Interviewer: What surface does this 92-residue minibinder cover on its target, a DUF1311 domain-containing protein from an unclassified Mesorhizobium?

The target sequence is: MKRFLLATLVGLMIFTADARAAVDPRYKAEQSALIKCNQLWSAKLSVQRGDPYSLASKAQQLCAGQEAAYERAMRPILYYKEVADRHMRKIRAFQLKSNAAMIVKVRALMTKRKR

The starting binder is: DLFDLVKGKTPEEKDENLDHLQDAFSKFIEDEELKEELKEAVKDFKEALRNGDREKAEEAKEIILEIIDKILPYDFNKAGDLSDSEIIKAVN

Backbone model:
Amino acid sequence: MKRFLLATLVGLMIFTADARAAVDPRYKAEQSALIKCNQLWSAKLSVQRGDPYSLASKAQQLCAGQEAAYERAMRPILYYKEVADRHMRKIRAFQLKSNAAMIVKVRALMTKRKR
Amino acid sequence: DLFDLVKGKTPEEKDENLDHLQDAFSKFIEDEELKEELKEAVKDFKEALRNGDREKAEEAKEIILEIIDKILPYDFNKAGDLSDSEIIKAVN
Repeated sequence: MKRFLLATLVGLMIFTADARAAVDPRYKAEQSALIKCNQLWSAKLSVQRGDPYSLASKAQQLCAGQEAAYERAMRPILYYKEVADRHMRKIRAFQLKSNAAMIVKVRALMTKRKR
Repeated sequence: DLFDLVKGKTPEEKDENLDHLQDAFSKFIEDEELKEELKEAVKDFKEALRNGDREKAEEAKEIILEIIDKILPYDFNKAGDLSDSEIIKAVN
């Protein structure tokens, strides 16, 4: 009885350490890379003529590699396909909106500087 | 009848997988009230699965998914904007 409780506590500690390793900073590095890629390309594309959402989508496509890397890092953490798919849909929709906002912001900044 | 949220072949494996889900996502929650909501929803889901109560299982699953939606690392906008100098460099 006491040995089973001790083994359970040790198992819990080992599981906790594994869970912490599975939630390691690597996903944060992939997240940062994805965010920065999208910000950078949105800024770069902002000088082109065109609808901000069309350019935002183009910027997002140019970051497809970083998005895939983020997804690969997140799927083991999220574990369940349904949860991961739901998360990635939200991330893609949010990133598109953020890119469009960045494009509008940069255009305004460049106009003020030019004037 | 159940989605991939319930993995495992035996009731024990299913319970273990749901405990893993609770533990993994609890690490993203700072709000203790939300932690308790997740714990209760997982408990309800386990009980519904064991009892074969599909309606209650679907209800508990939806609560779990809604909690997870609130706590996923949703920090994309909080990673910080490019500075003016970074913007200028990116544009040329």

Designer: It covers a mostly helical surface with hydrophobic stretches around target residues L78, I35 and L109, and a positive patch at R86 and K90. The structures and binding effects are all predictions, not measurements, and may be mistaken.

Interviewer: The first mutant has N to I at position 17 of the binder, where the backbone hydrogen-bonds to target Y80. Can it out-bind the start?

Designer: No, it is predicted to tie. Its placement on the target is too uncertain to interpret. The start remains the incumbent, the best design so far, on which each new mutant is built.

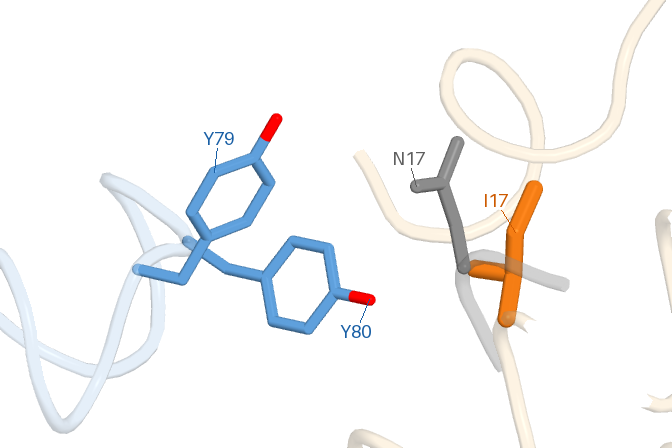
N to I at position 17 near target Y79 and Y80, with the old side chain gray, the new one orange and target residues blue. Dashes in these pictures mark polar contacts in a single prediction; the text counts only contacts that most of the models share.

Interviewer: Binder L72 rests against target L78 and H87. Tighter or looser binding after L to F at position 72?

Designer: Much tighter, by prediction, so this becomes the incumbent. The ring lies against target Y27, M74, I77 and L78, probably filling that hydrophobic site more fully. Nearby, binder Y74 gains contact with target Q31 and L34, although binder K61 loses its salt bridge to target E82.

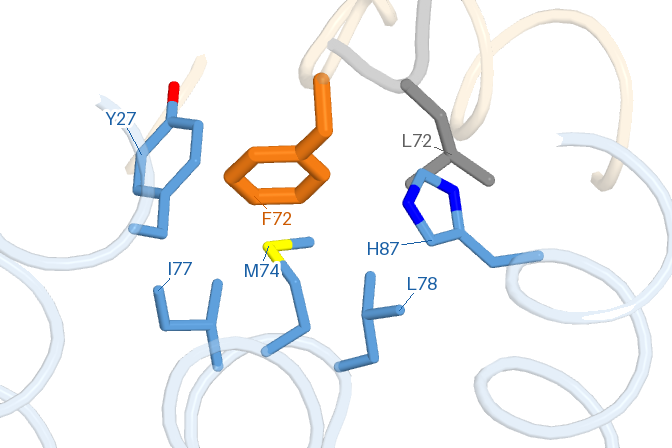
L to F at position 72, with target Y27, M74, I77, L78 and H87.

Interviewer: Next come Y to F at position 74 and A to N at position 79. The tyrosine touches target Q31, L34, I35, Y70, I91 and F94 and hydrogen-bonds to Q95; the alanine touches target S32 and I35. Stronger binder, weaker binder or no change?

Designer: A weaker predicted binder. F74 keeps most of the packing but loses target F94 and the Q95 bond, while binder N79 hydrogen-bonds to target Q31. The missing hydroxyl may matter, but either mutation could be responsible.

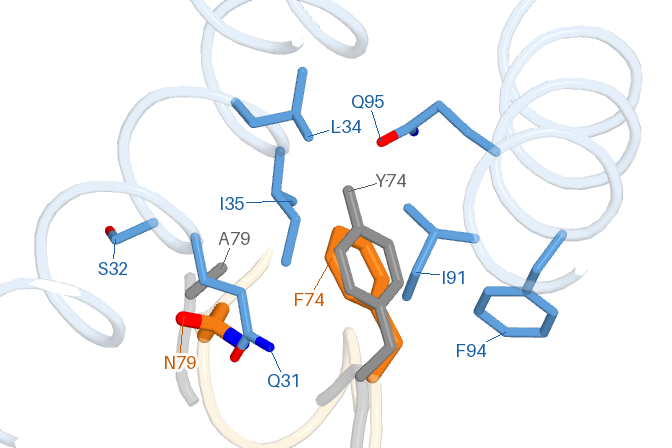
Y to F at position 74 and A to N at position 79, with target Q31, S32, I35, F94 and Q95.

Interviewer: Take D to L at both positions 1 and 69. Binder D1 grazes target E82, and D69 forms salt bridges with target R86 and K90. Does this mutant hold on more tightly?

Designer: Seemingly not; its predicted grip loosens greatly, and no reliable bound arrangement emerges. Removing the salt bridges is a plausible cause, though this pair cannot isolate it.

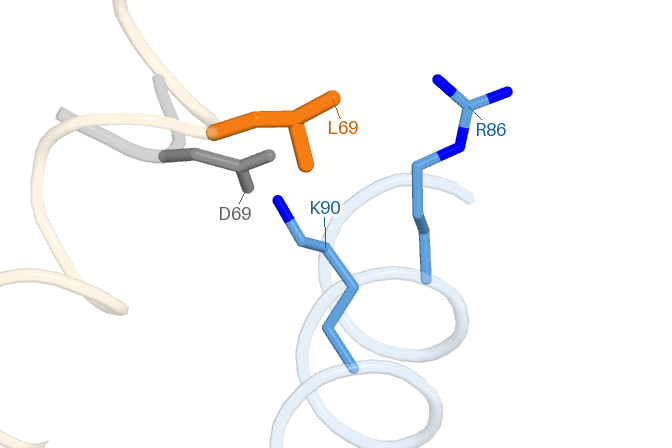
D to L at position 69, with target R86 and K90.

Interviewer: Binder G80 makes a backbone hydrogen bond to target K36. Where does G to D at position 80 land relative to the incumbent?

Designer: Below it in predicted binding. The aspartate only brushes target K36 and Q39, without that bond. The loop may need glycine's flexibility.

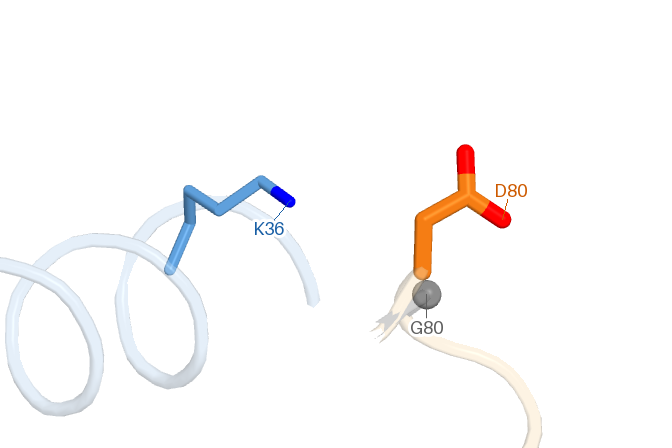
G to D at position 80, with target K36.

Interviewer: The backbone of binder P73 hydrogen-bonds to target Q31. Can a mutant with P to D at position 73 out-bind the incumbent?

Designer: No, it is predicted to fall short. The aspartate finds no lasting partner, and binder D75 also loses its backbone bond to target Q31. Proline's rigidity probably helps shape this loop.

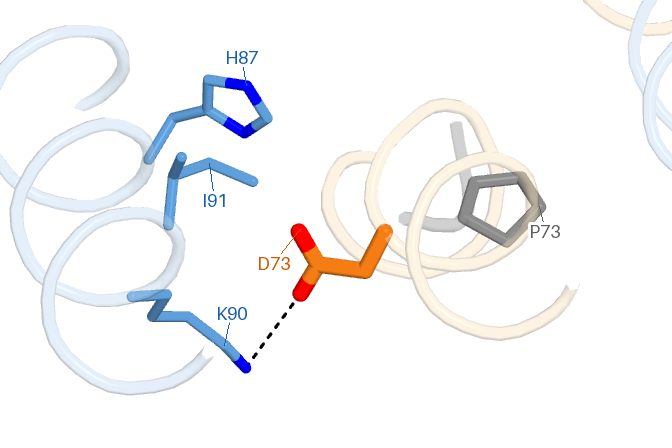
P to D at position 73, with target H87, K90 and I91.

Interviewer: Binder F72 sits among target Y27, M74, I77 and L78. Tighter or looser after F to Y at position 72?

Designer: Looser, the prediction says. Tyrosine touches the same residues, so its contacts don't explain the drop. Its hydroxyl may be costly to bury among such greasy neighbours.

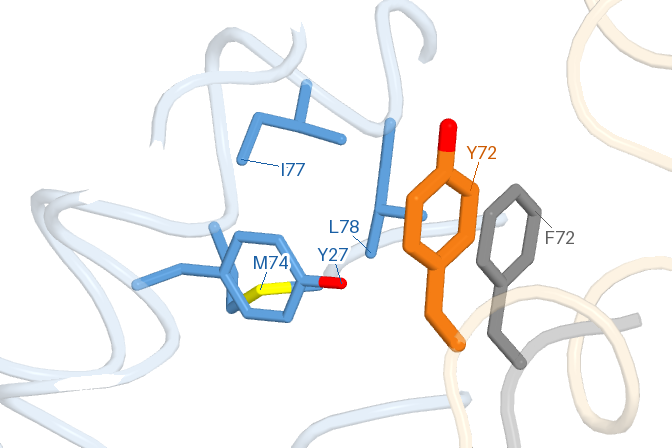
F to Y at position 72, with target Y27, M74, I77 and L78.

Interviewer: In the binder's last helix, I87 leans on target V106 and L109. How would you sort I to E at position 87: stronger, weaker or unchanged?

Designer: Far weaker in the prediction, with no dependable placement on the target. A charged group likely suits those hydrophobic partners poorly.

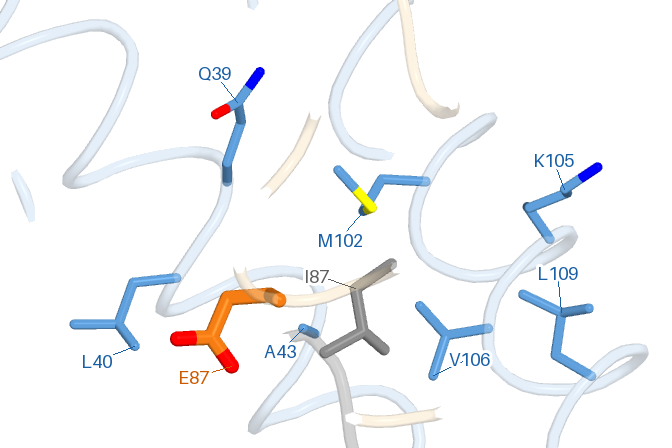
I to E at position 87, with target residues including M102, K105, V106 and L109.

Interviewer: Now D to E at position 4, with F to S at position 72. The aspartate lies near the target's similarly charged E82, and the ring occupies its hydrophobic site. Does this mutant hold on more tightly?

Designer: Seemingly not; its computed grip is far looser and its position uncertain. Small, polar serine probably leaves the ring's site unfilled, but the other mutation may contribute.

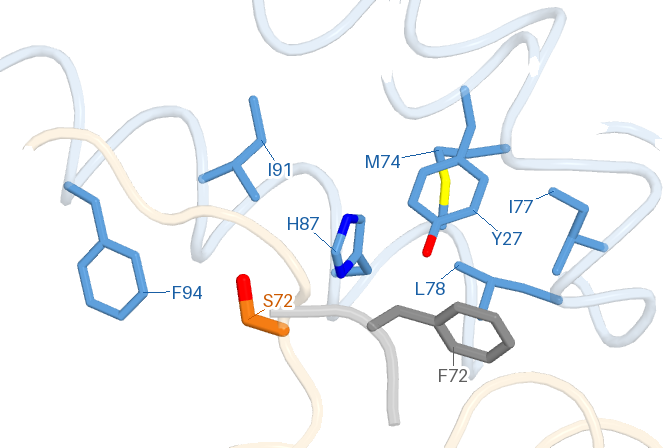
F to S at position 72, laid onto the earlier design's pose, with target residues including Y27, M74, I77 and L78.

Interviewer: What about D to Q at position 69 alone, replacing the salt-bridge partner of target R86 and K90? Where does that land?

Designer: Far below the incumbent in predicted binding. Glutamine touches target H87 and K90 and hydrogen-bonds to H87, but the salt bridges are gone. Together with the leucine mutant, this suggests the patch needs a negative charge, and polarity alone is insufficient.

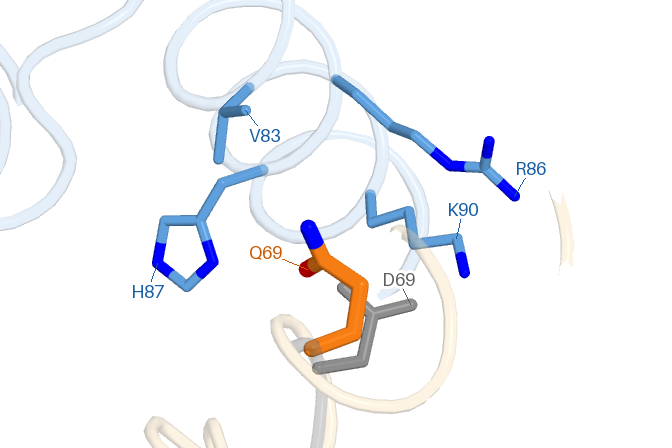
D to Q at position 69, with target V83, R86, H87 and K90.

Interviewer: A24, in the binder's second helix, has no consistent target contact. Can a mutant with A to Y at position 24 out-bind the incumbent?

Designer: Yes, it is predicted to, and it takes over, carrying F72 along. The tyrosine lies against target Y79 and hydrogen-bonds to the backbone of target I77, apparently spanning a gap that alanine cannot.

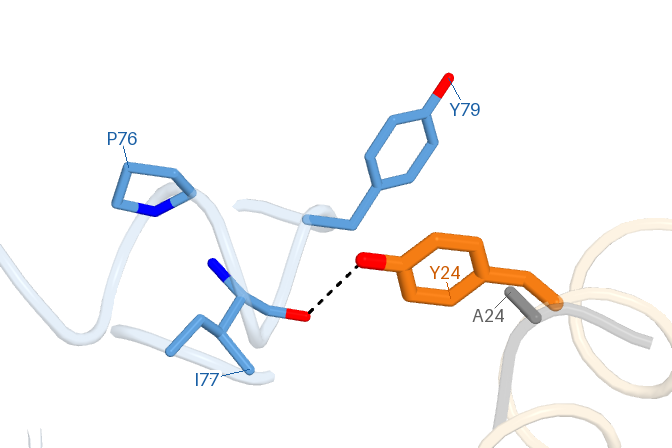
A to Y at position 24, with target P76, I77 and Y79.

Interviewer: One turn along, binder F28 contacts target A22. Tighter or looser after F to V at position 28?

Designer: Much looser, as modelled. Valine only skims target V23 and is probably too short to replace the ring's packing.

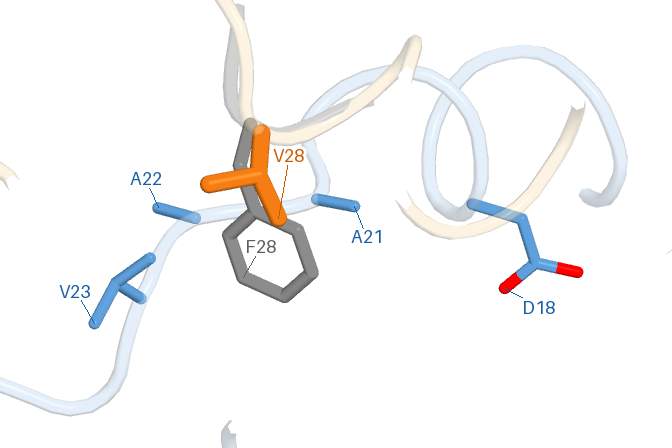
F to V at position 28, with target D18, A21, A22 and V23.

Interviewer: Binder Y74 now touches target Q31, L34, I35, Y70 and I91 and bonds to Q95. Is Y to L at position 74 stronger, weaker or no change?

Designer: Weaker, by prediction. Leucine sits against target H87, K90 and I91, the Q95 bond disappears, and binder P73 and D75 lose their backbone bonds to target Q31. Tyrosine's ring and hydroxyl seem to anchor the loop together.

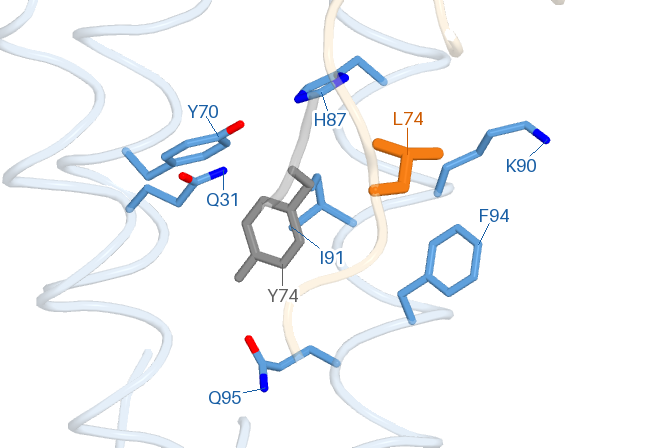
Y to L at position 74, with target Q31, Y70, H87, K90, I91, F94 and Q95.

Interviewer: Binder E30, in a loop, hardly reaches target A19. With E to T at position 30, does the binder hold on more tightly?

Designer: Seemingly not; its predicted grip stays similar, and the incumbent stays. Threonine makes the same glancing contact, suggesting a peripheral position.

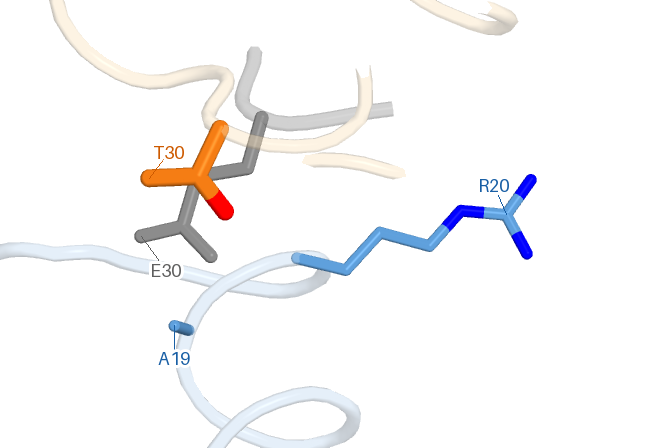
E to T at position 30, with target A19 and R20.

Interviewer: Consider N to V at position 17 with L to E at position 65. The asparagine now just brushes target Y80; the leucine rests on target R86, with a backbone hydrogen bond. Where does this mutant land?

Designer: Above the incumbent in predicted binding, so both mutations carry forward. Binder E65 keeps the packing and forms a salt bridge with target R86, while valine still just brushes Y80. Charge pairing is the likelier explanation, but neither mutation appears alone.

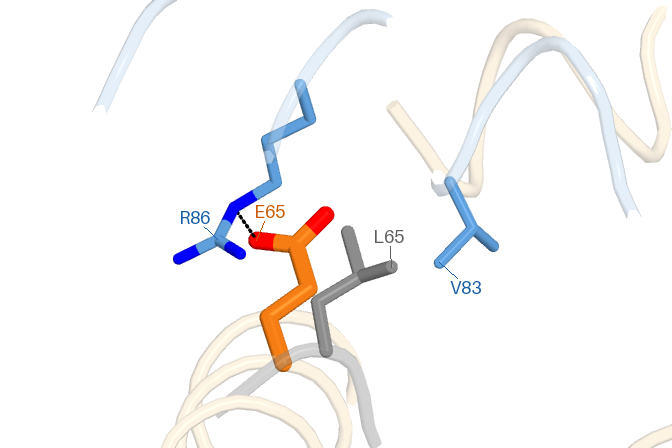
L to E at position 65, with target V83 and R86.

Interviewer: Binder F28 now touches target A22 and V23. Can a mutant with F to W at position 28 out-bind the new incumbent?

Designer: No, the prediction is a tie, so phenylalanine stays. Tryptophan contacts target I77 instead, perhaps trading one hydrophobic contact for a comparable one.

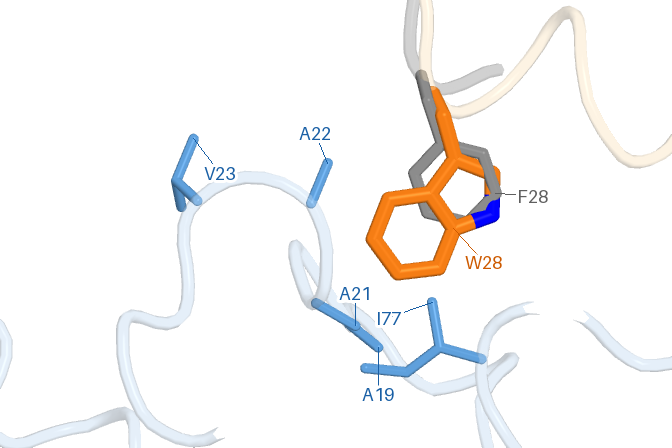
F to W at position 28, with target A19, A21, A22, V23 and I77.

Interviewer: Binder I88 lies against target R113. Tighter or looser after I to Y at position 88?

Designer: Neither, really, in the prediction, and isoleucine stays. Tyrosine reaches target M110 as well as R113, but the extra contact appears to add little.

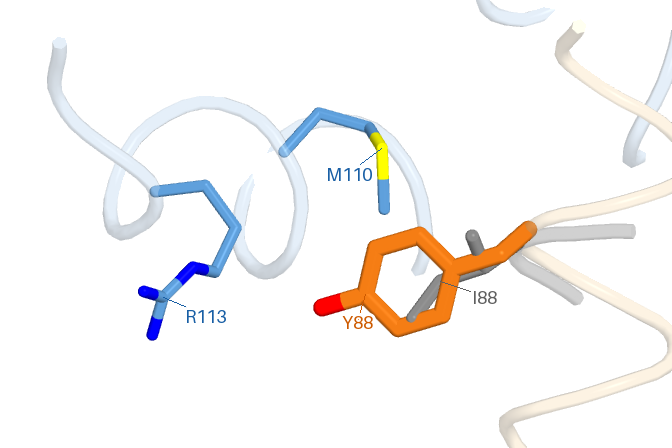
I to Y at position 88, with target M110 and R113.

Interviewer: Take F to S at position 28 and E to R at position 65, replacing the ring on target A22 and V23 and a salt bridge to target R86. Stronger, weaker or no change?

Designer: Far weaker, as computed. Serine makes no stable contact, and arginine puts a positive charge beside target R86. Lost packing and repulsion could both contribute.

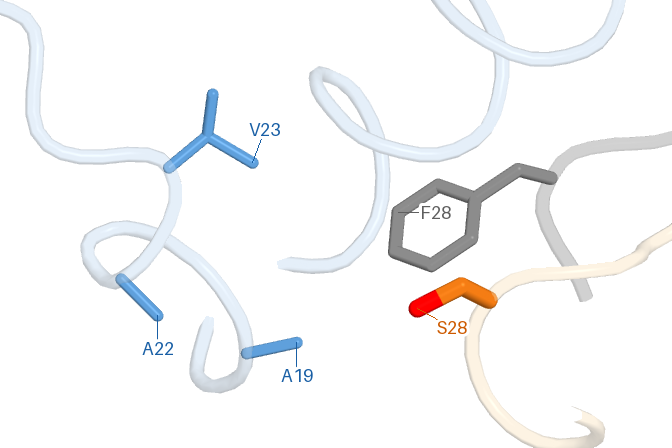
F to S at position 28, with target A19, A22 and V23.

Interviewer: And K to E at position 27 with I to Q at position 88? The lysine has no regular partner, and the isoleucine touches target R113. Does this mutant hold on more tightly?

Designer: Seemingly not; its expected grip is similar, so neither mutation is kept. Glutamate also lacks a partner, while glutamine hydrogen-bonds to target R113, possibly offsetting the lost packing.

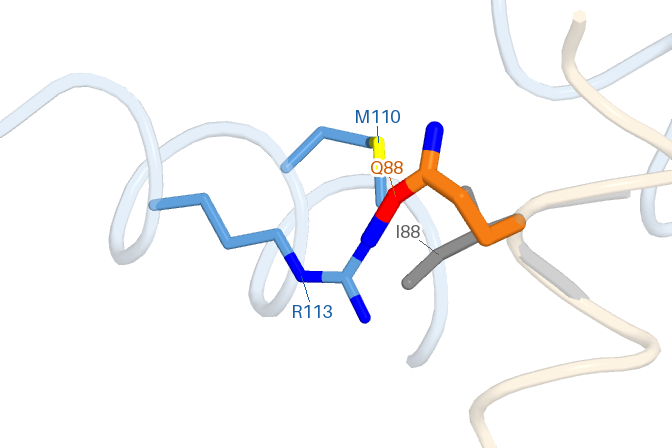
I to Q at position 88, with target M110 and R113.

Interviewer: Which design comes out best overall?

Designer: The one combining N to V at position 17, A to Y at position 24, L to E at position 65 and L to F at position 72. It is predicted to bind far better than the start, with a confidently modelled interface.

Its sequence is: DLFDLVKGKTPEEKDEVLDHLQDYFSKFIEDEELKEELKEAVKDFKEALRNGDREKAEEAKEIIEEIIDKIFPYDFNKAGDLSDSEIIKAVN

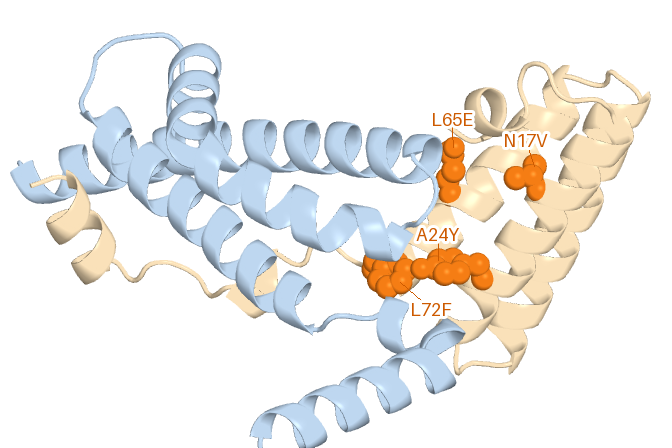
The final complex, with the target pale blue, the binder pale orange and side chains that differ from the start as orange spheres.

Interviewer: So what does this target want from a binder?

Designer: The predictions favor aromatic anchors: phenylalanine at position 72 against target Y27, M74, I77 and L78, tyrosine at 74 reaching target Q95, tyrosine at 24 beside target I77 and Y79, and phenylalanine or tryptophan at 28. They also favor a negative charge at position 69, and probably 65, facing the target's R86 and K90 patch, plus a hydrophobic side chain at 87 against target V106 and L109. Binder positions 17, 30 and 88 look more tolerant.

They argue against small side chains at 28 and probably 72, a hydroxyl on the ring at 72, a neutral residue at 69, glutamate at 87 and, less certainly, a positive charge at 65. In the binder's loop, they favor keeping P73 and G80 over placing aspartate at either.